# A minibinder on the helix and strand face of a DUF3889 domain

The binder covered a surface formed by a helix, the loop leading into it and a neighbouring strand, with charged side chains interspersed among nonpolar and aromatic ones. This surface belonged to a DUF3889 domain-containing protein from Paenibacillus beijingensis. All structures and binding effects described here were computed, and none was measured.

Target sequence: MLIWAVPALWAVPSISSAEPSYARFGRIAVKETIAKYGAEVVDYRYDGRFPLPDDMAEERFRLWLRKENREFGVTVHMTIVPSTNRLVSIRWESGTS

Starting binder, a helical design of 63 residues: MTIEEYIENSEFTEKQKKAFRKLVELYKGGKSYAEIKALAEKFRKQGLGYAADQALAYIKENQ

In silico complex, binder last:
Amino acid sequence: MLIWAVPALWAVPSISSAEPSYARFGRIAVKETIAKYGAEVVDYRYDGRFPLPDDMAEERFRLWLRKENREFGVTVHMTIVPSTNRLVSIRWESGTS
Amino acid sequence: MTIEEYIENSEFTEKQKKAFRKLVELYKGGKSYAEIKALAEKFRKQGLGYAADQALAYIKENQ
């Protein structure tokens, strides 16, 4: 009758513990933004991954920057290929809203 | 790569360095994943989410 193949199914930690999956894109976003603006990134938020046409997706980050005692925000839009997580392009938008 | 090498090659602010180091040190000190994640979440609420995210990724790569 009952097999000891305990359905200890809930415990699949290794597979679901690859967190945070967006961290690589976050680092790229920060590094590229520093290079573009010559500014320090003092705060950071991940907004999520949003679908785009043609089986593309967008990873979106809001960054708060500081340069010479002035602070300003940008939103980073990173277009990726979801099946491979390949970065295709980066676009910056003024502001964080 | 060691913690210090990672930090020296990073674009972290000084506050971000401290947060990153603390999380990695908890891991090396044998703290549970739950304890590490709880501190990471506390850091996110303090505006240190970049450091928290990078620390968790570093820990994963160095398991």

Each candidate was made by editing the incumbent, the best design up to that point, and was compared with it. All edits were to the binder.

## Where the fourth helix met the target

After N9F and Y50K, the binder was predicted to hold the target far more loosely than the starting design did, and no reliable complex emerged. In the binder's first helix, N9 had only grazed target R27, whereas Y50, in the fourth, had rested against target R27, V30 and Y44. Lysine would replace that broad ring with a positive charge beside an arginine, a plausible liability, although N9F may also have contributed.

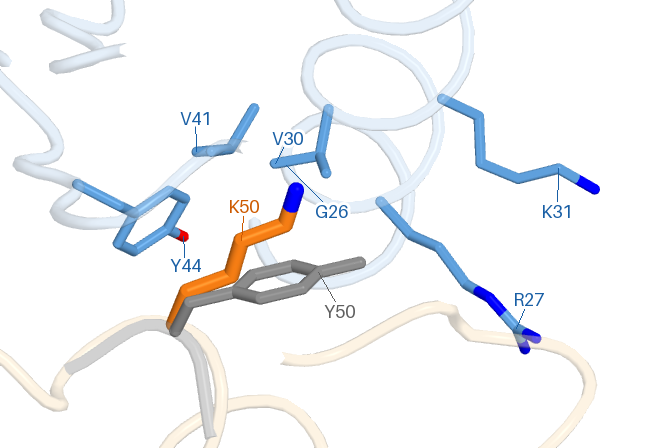
The Y50K edit, overlaid on the earlier pose near target R27, V30 and Y44, with the old side chain gray, the new one orange and target residues blue. Here and below, any dashes link polar atoms that lie close in one sampled model; the description keeps to bonds found in a majority of the models.

In the G47H and Y50W variant, predicted recognition of the target was much poorer, and the binder's placement was uncertain. Its loop residue G47 had lain at the margin of target V42 and D43. Tryptophan kept position 50 aromatic, but the larger ring may not have fitted, or the loop may have needed the flexibility of glycine.

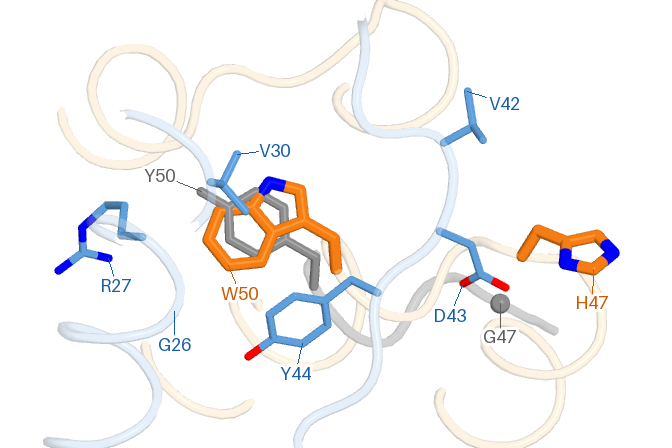
Y50W and G47H, with target R27, V30, V42, D43 and Y44.

Y50P with A57F amounted to a large downgrade in predicted binding, again without a dependable pose. Proline removed the tyrosine ring and may have distorted the fourth helix. Further along that helix, phenylalanine added bulk where A57 had just reached target E19 and A23. The starting design remained the incumbent.

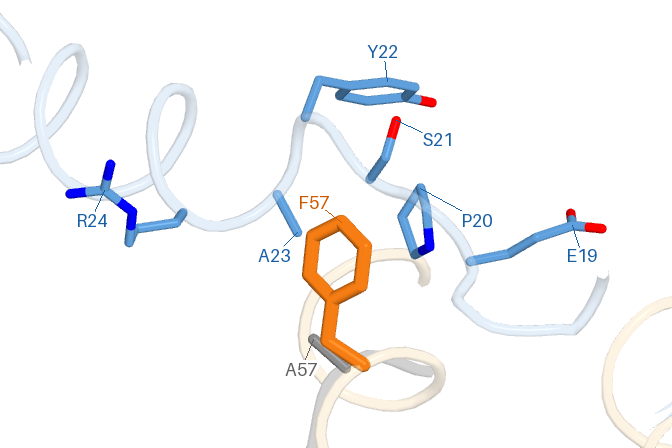
A57F, overlaid on the earlier pose beside target E19, P20 and A23.

## The target helix and its approach loop

With N9D and Y33F, the binder was expected to grip the target more tightly, and this candidate became the incumbent. Where asparagine had hardly met the target, binder D9 formed salt bridges with target R27 and K31 and lay against K31, as suits a carboxylate facing a basic patch. In the binder's third helix, Y33 had made no lasting contact, but the less polar F33 settled against target I15 and A18. Binder K60 also gained a salt bridge to target E19. Either edit could have supplied the benefit.

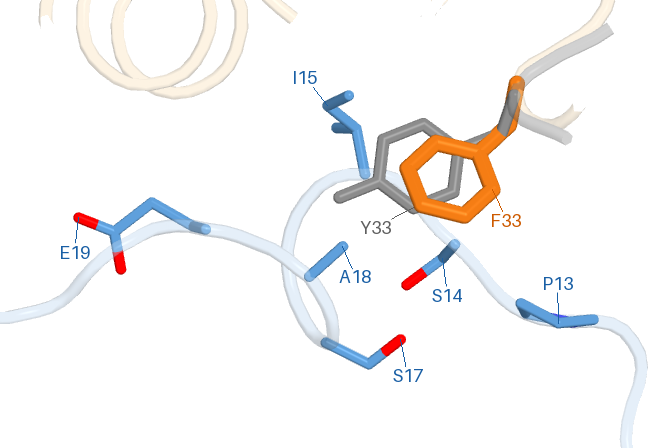
Y33F, beside target I15, A18 and E19.

For the candidate carrying R44Q, A57S and Q63M, modelled recognition was much poorer. Binder R44, in the third helix, had brushed target Y22, and terminal Q63 had leaned on target I15; neither replacement kept a steady contact. Binder S57 stayed marginal, near target P20 and A23. Binder F33 and I59 also left target I15, and binder K60 left target S16, suggesting that this whole flank had loosened.

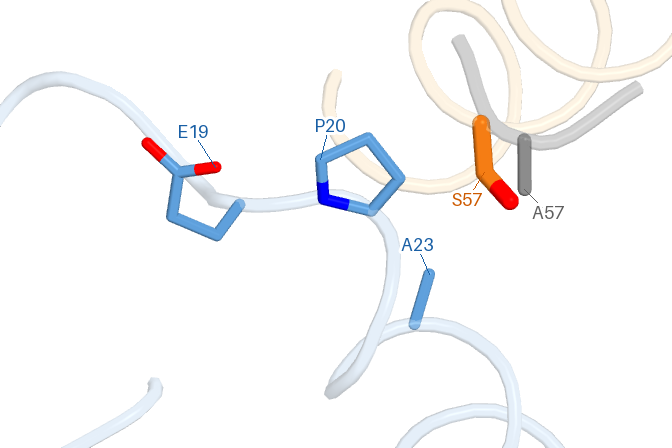
A57S, with target E19, P20 and A23.

The pair F33T and Y50L was a severe downgrade to computed binding and yielded no trustworthy complex. It removed both the ring against target I15 and A18 and the ring against target R27, V30 and Y44. Leucine is hydrophobic but lacks tyrosine's flat face and hydroxyl, so nonpolar character alone may have been insufficient, though the threonine could equally have been responsible.

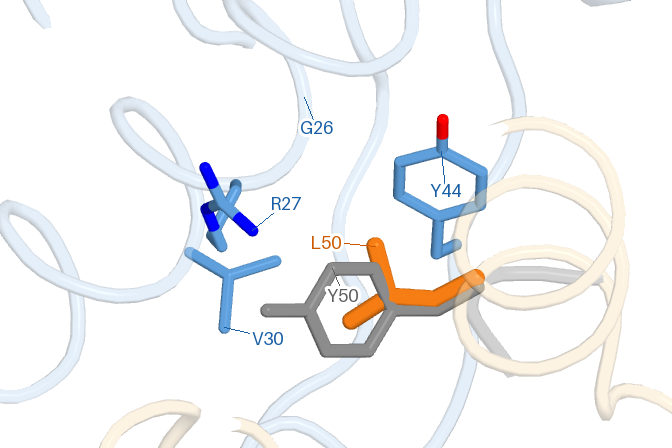
Y50L, overlaid on the earlier pose among target G26, R27, V30 and Y44.

## Along the target strand

After S10A, Q16E and D53S, the predicted hold was far looser than the incumbent's, with no well-defined pose. Binder S10 had only skirted target R27 and V30, but Q16, in the second helix, had hydrogen-bonded to the backbone of target V41. Glutamate lacks glutamine's amide donor and would bring negative charge towards an acidic strand. Binder D53, in the fourth helix, had originally nestled against target P20, Y22 and Y44 and hydrogen-bonded to both tyrosines, which the shorter serine might not reach.

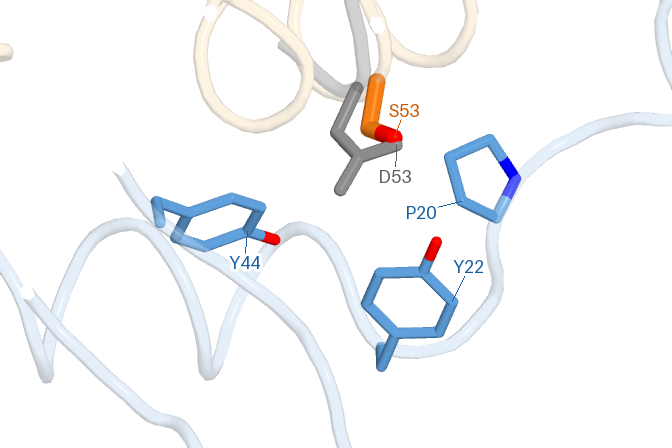
D53S, overlaid on the earlier pose with target P20, Y22 and Y44.

In the T13N and E25S variant, predicted recognition was better, and both edits were carried forward. Binder T13, in the loop after the first helix, had simply rested on target E40. Asparagine kept that contact and added hydrogen bonds to E40 and the backbone of target V41. Binder position 25, in the second helix, made no regular contact in either form, so the amide was the likelier contributor. Elsewhere, binder Q54 gained a hydrogen bond to target R27 and the backbone of binder D9 gained one to target K31, while binder Q63 left target I15.

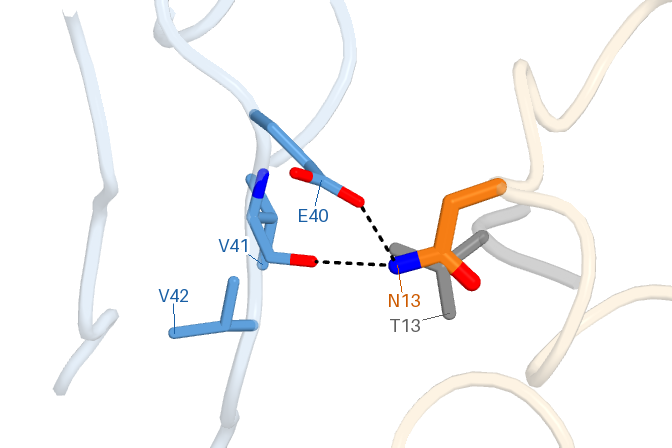
T13N, beside target E40, V41 and V42.

N13D together with G49D was a steep downgrade to predicted binding, and the complex could not be modelled with confidence. Aspartate at binder position 13 replaced a hydrogen-bond donor with a negative charge next to target E40. Binder G49, at the start of the fourth helix, had lightly met target Y44, and an acid there would lie near target D43. Repulsion at either site offered a reasonable explanation.

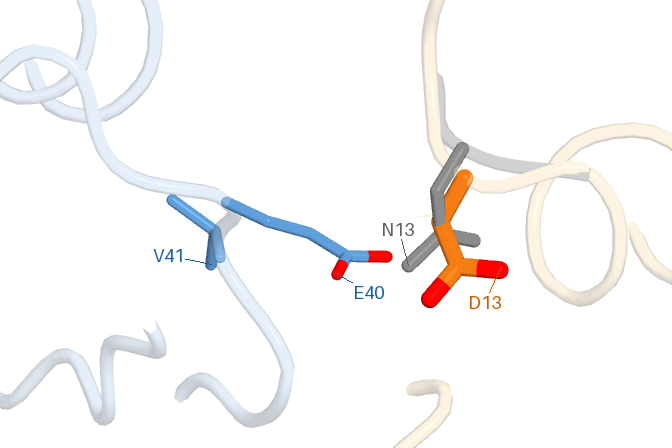
N13D, overlaid on the earlier pose beside target E40 and V41.

Following Y6F, R21L and G49H, the binder was computed to hold on more tightly, making this the new incumbent. Binder H49 lay across target D43, Y44 and R45, hydrogen-bonding to D43 and R45 and also engaging D43 through its backbone. The backbones of binder L48 and Y50 gained hydrogen bonds to target D43, and binder Q16 gained one to the backbone of target V42. Histidine, both flat and polar, appeared well matched to this stretch, although it was not tested alone.

In the binder's first helix, F6 still lay against target R27 but lacked the tyrosine's hydrogen bond, and position 21, in the second, remained out of steady contact. The recently acquired hydrogen bonds from binder D9 to target K31 and from binder N13 to target V41 were lost.

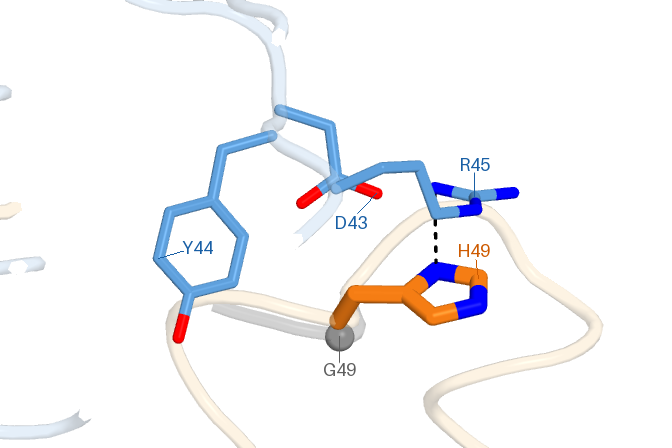
G49H, with the old binder overlaid on the new pose beside target D43, Y44 and R45.

## Around target R27 and Y44

In the F6A and E61D variant, predicted recognition was far poorer, and no convincing pose was found. Binder E61, late in the fourth helix, had made no persistent contact, so the missing ring against target R27 was the more direct explanation. Together with Y6F, this suggested that the ring mattered more than the hydroxyl.

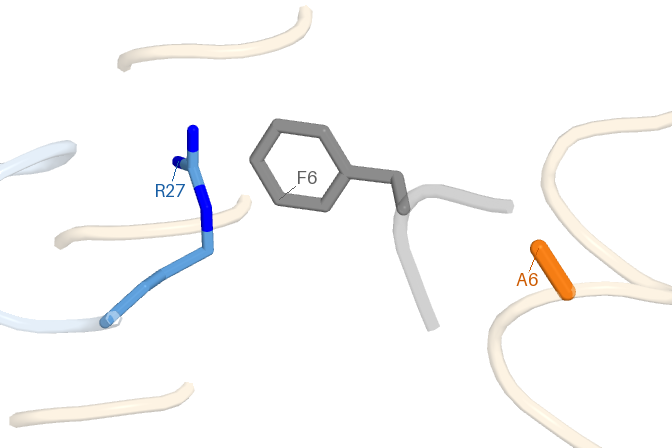
F6A, overlaid on the earlier pose next to target R27.

H49W with E61L was roughly neutral for predicted binding and was not kept. Binder W49 retained the backbone hydrogen bond to target D43 and still covered target Y44 and R45, but lost histidine's side-chain hydrogen bonds. Binder L61 found new contacts with target A18 and E19, while binder Y50 slipped off target R27. The gains and losses may have cancelled.

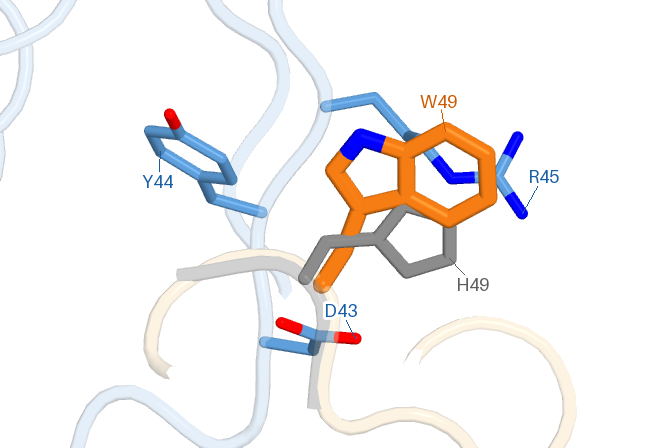
H49W, against target D43, Y44 and R45.

After L48M and A57E, the binder was expected to hold about as tightly as the incumbent, which stayed in place. Binder loop position 48 kept its hydrogen bond to target D43, as might be expected of a backbone interaction. Binder E57 reached target A23 more fully than alanine had, but approached the like charge of target E19, and binder Q54 lost its packing against A23. Position 57 could evidently accommodate a longer side chain, without clear benefit here.

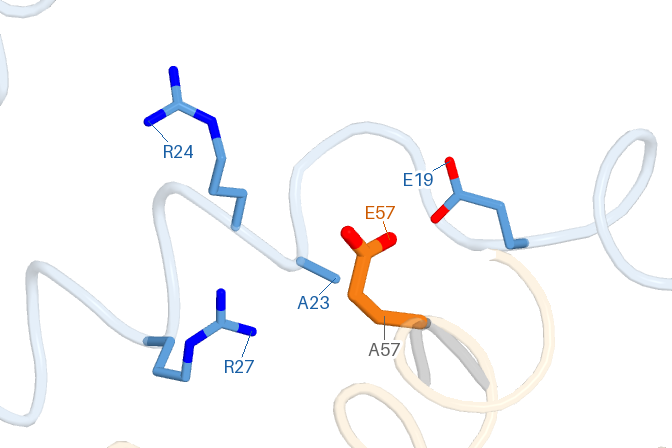
A57E, with the old binder overlaid on the new pose near target E19, A23 and R27.

With N13R, G47H and Y50W, modelled recognition was much poorer and the pose unreliable. Arginine might have complemented target E40, but it replaced the compact amide already hydrogen-bonded there. The other two edits had previously accompanied a large predicted loss, so this candidate revealed little about arginine itself.

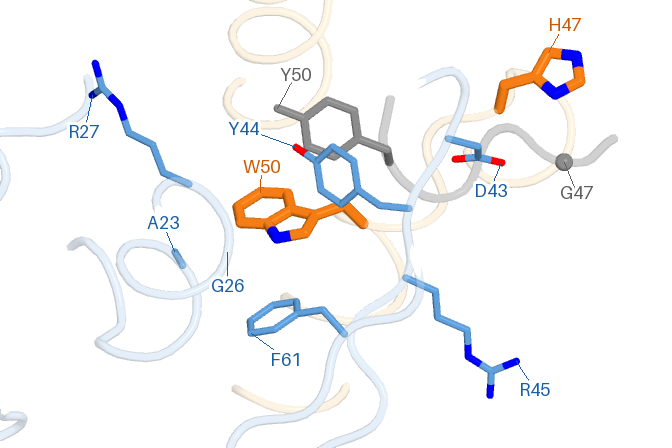
Y50W and G47H, with target R27, D43, Y44 and R45.

S10L with Q54R counted as a major downgrade to predicted binding, leaving no credible placement. Binder Q54, in the fourth helix, had lain against target A23 and R27, hydrogen-bonding to the backbone of A23 and to R27. Arginine would set like charges together there, while leucine may have crowded the space between binder position 10 and target R27 and V30.

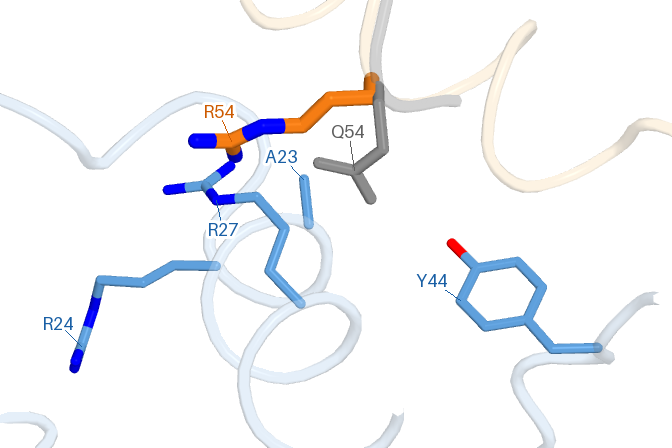
Q54R, overlaid on the earlier pose near target A23, R24 and R27.

After L48T, Y50Q and D53F, the computed hold was far looser, and the binder's position was unresolved. Threonine could in principle have preserved the backbone bond to target D43. However, glutamine removed the central ring, and phenylalanine could not reproduce the hydrogen bond from binder D53 to target Y44. Disturbing two neighbours of Y44 at once probably accounted for the loss.

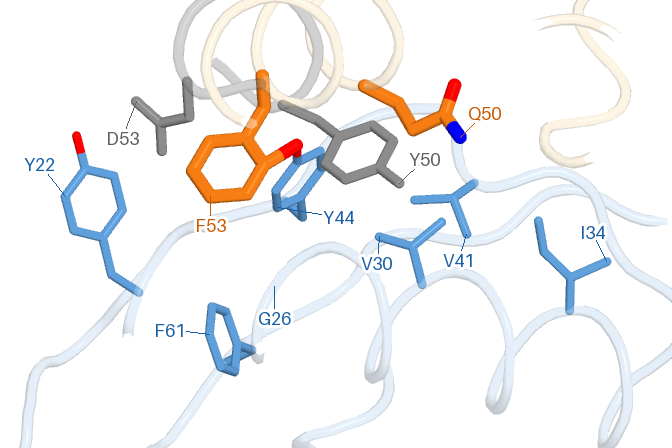
D53F and Y50Q, with target Y22, V30 and Y44.

## The interface as a whole

The best design carried Y6F, N9D, T13N, R21L, E25S, Y33F and G49H. It was predicted to bind far better than the starting design, with a confidently modelled interface.

Final sequence: MTIEEFIEDSEFNEKQKKAFLKLVSLYKGGKSFAEIKALAEKFRKQGLHYAADQALAYIKENQ

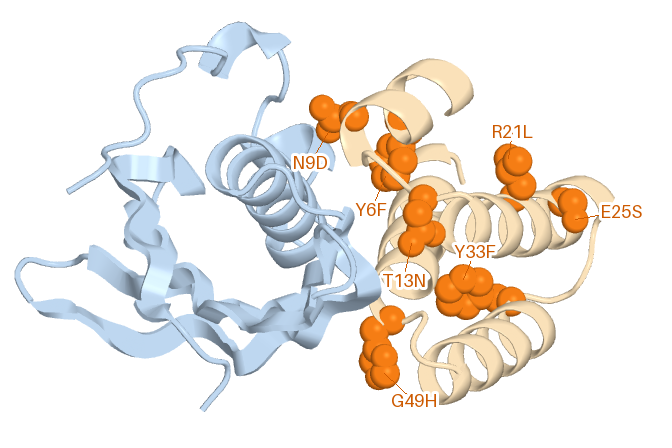
The final complex, with the target pale blue, the binder pale orange and side chains that differ from the start shown as orange spheres.

The predictions favored a binder with tyrosine at position 50, spanning target R27, V30 and Y44, flanked by D53 against target Y22 and Y44 and by Q54 against target A23 and R27. Every candidate that replaced one of these residues fared far worse, though always with other edits present. Along the target helix, the models favored an aromatic ring at binder position 6 and an acid at position 9 facing target R27 and K31, with binder E11 resting on target K31 and I34. At the loop, binder K60 paired with target E19.

Along the strand, they favored neutral amides at binder positions 13 and 16, for target E40 and the V41 and V42 backbone, and a ring at position 49, where histidine also supplied hydrogen bonds. Binder positions 48 to 50 engaged target D43 through their backbone. The changes to avoid, as far as combined edits could show, were new acids facing target E40 and D43, new positive charges beside target R27, and loss of the rings at binder positions 6 and 50.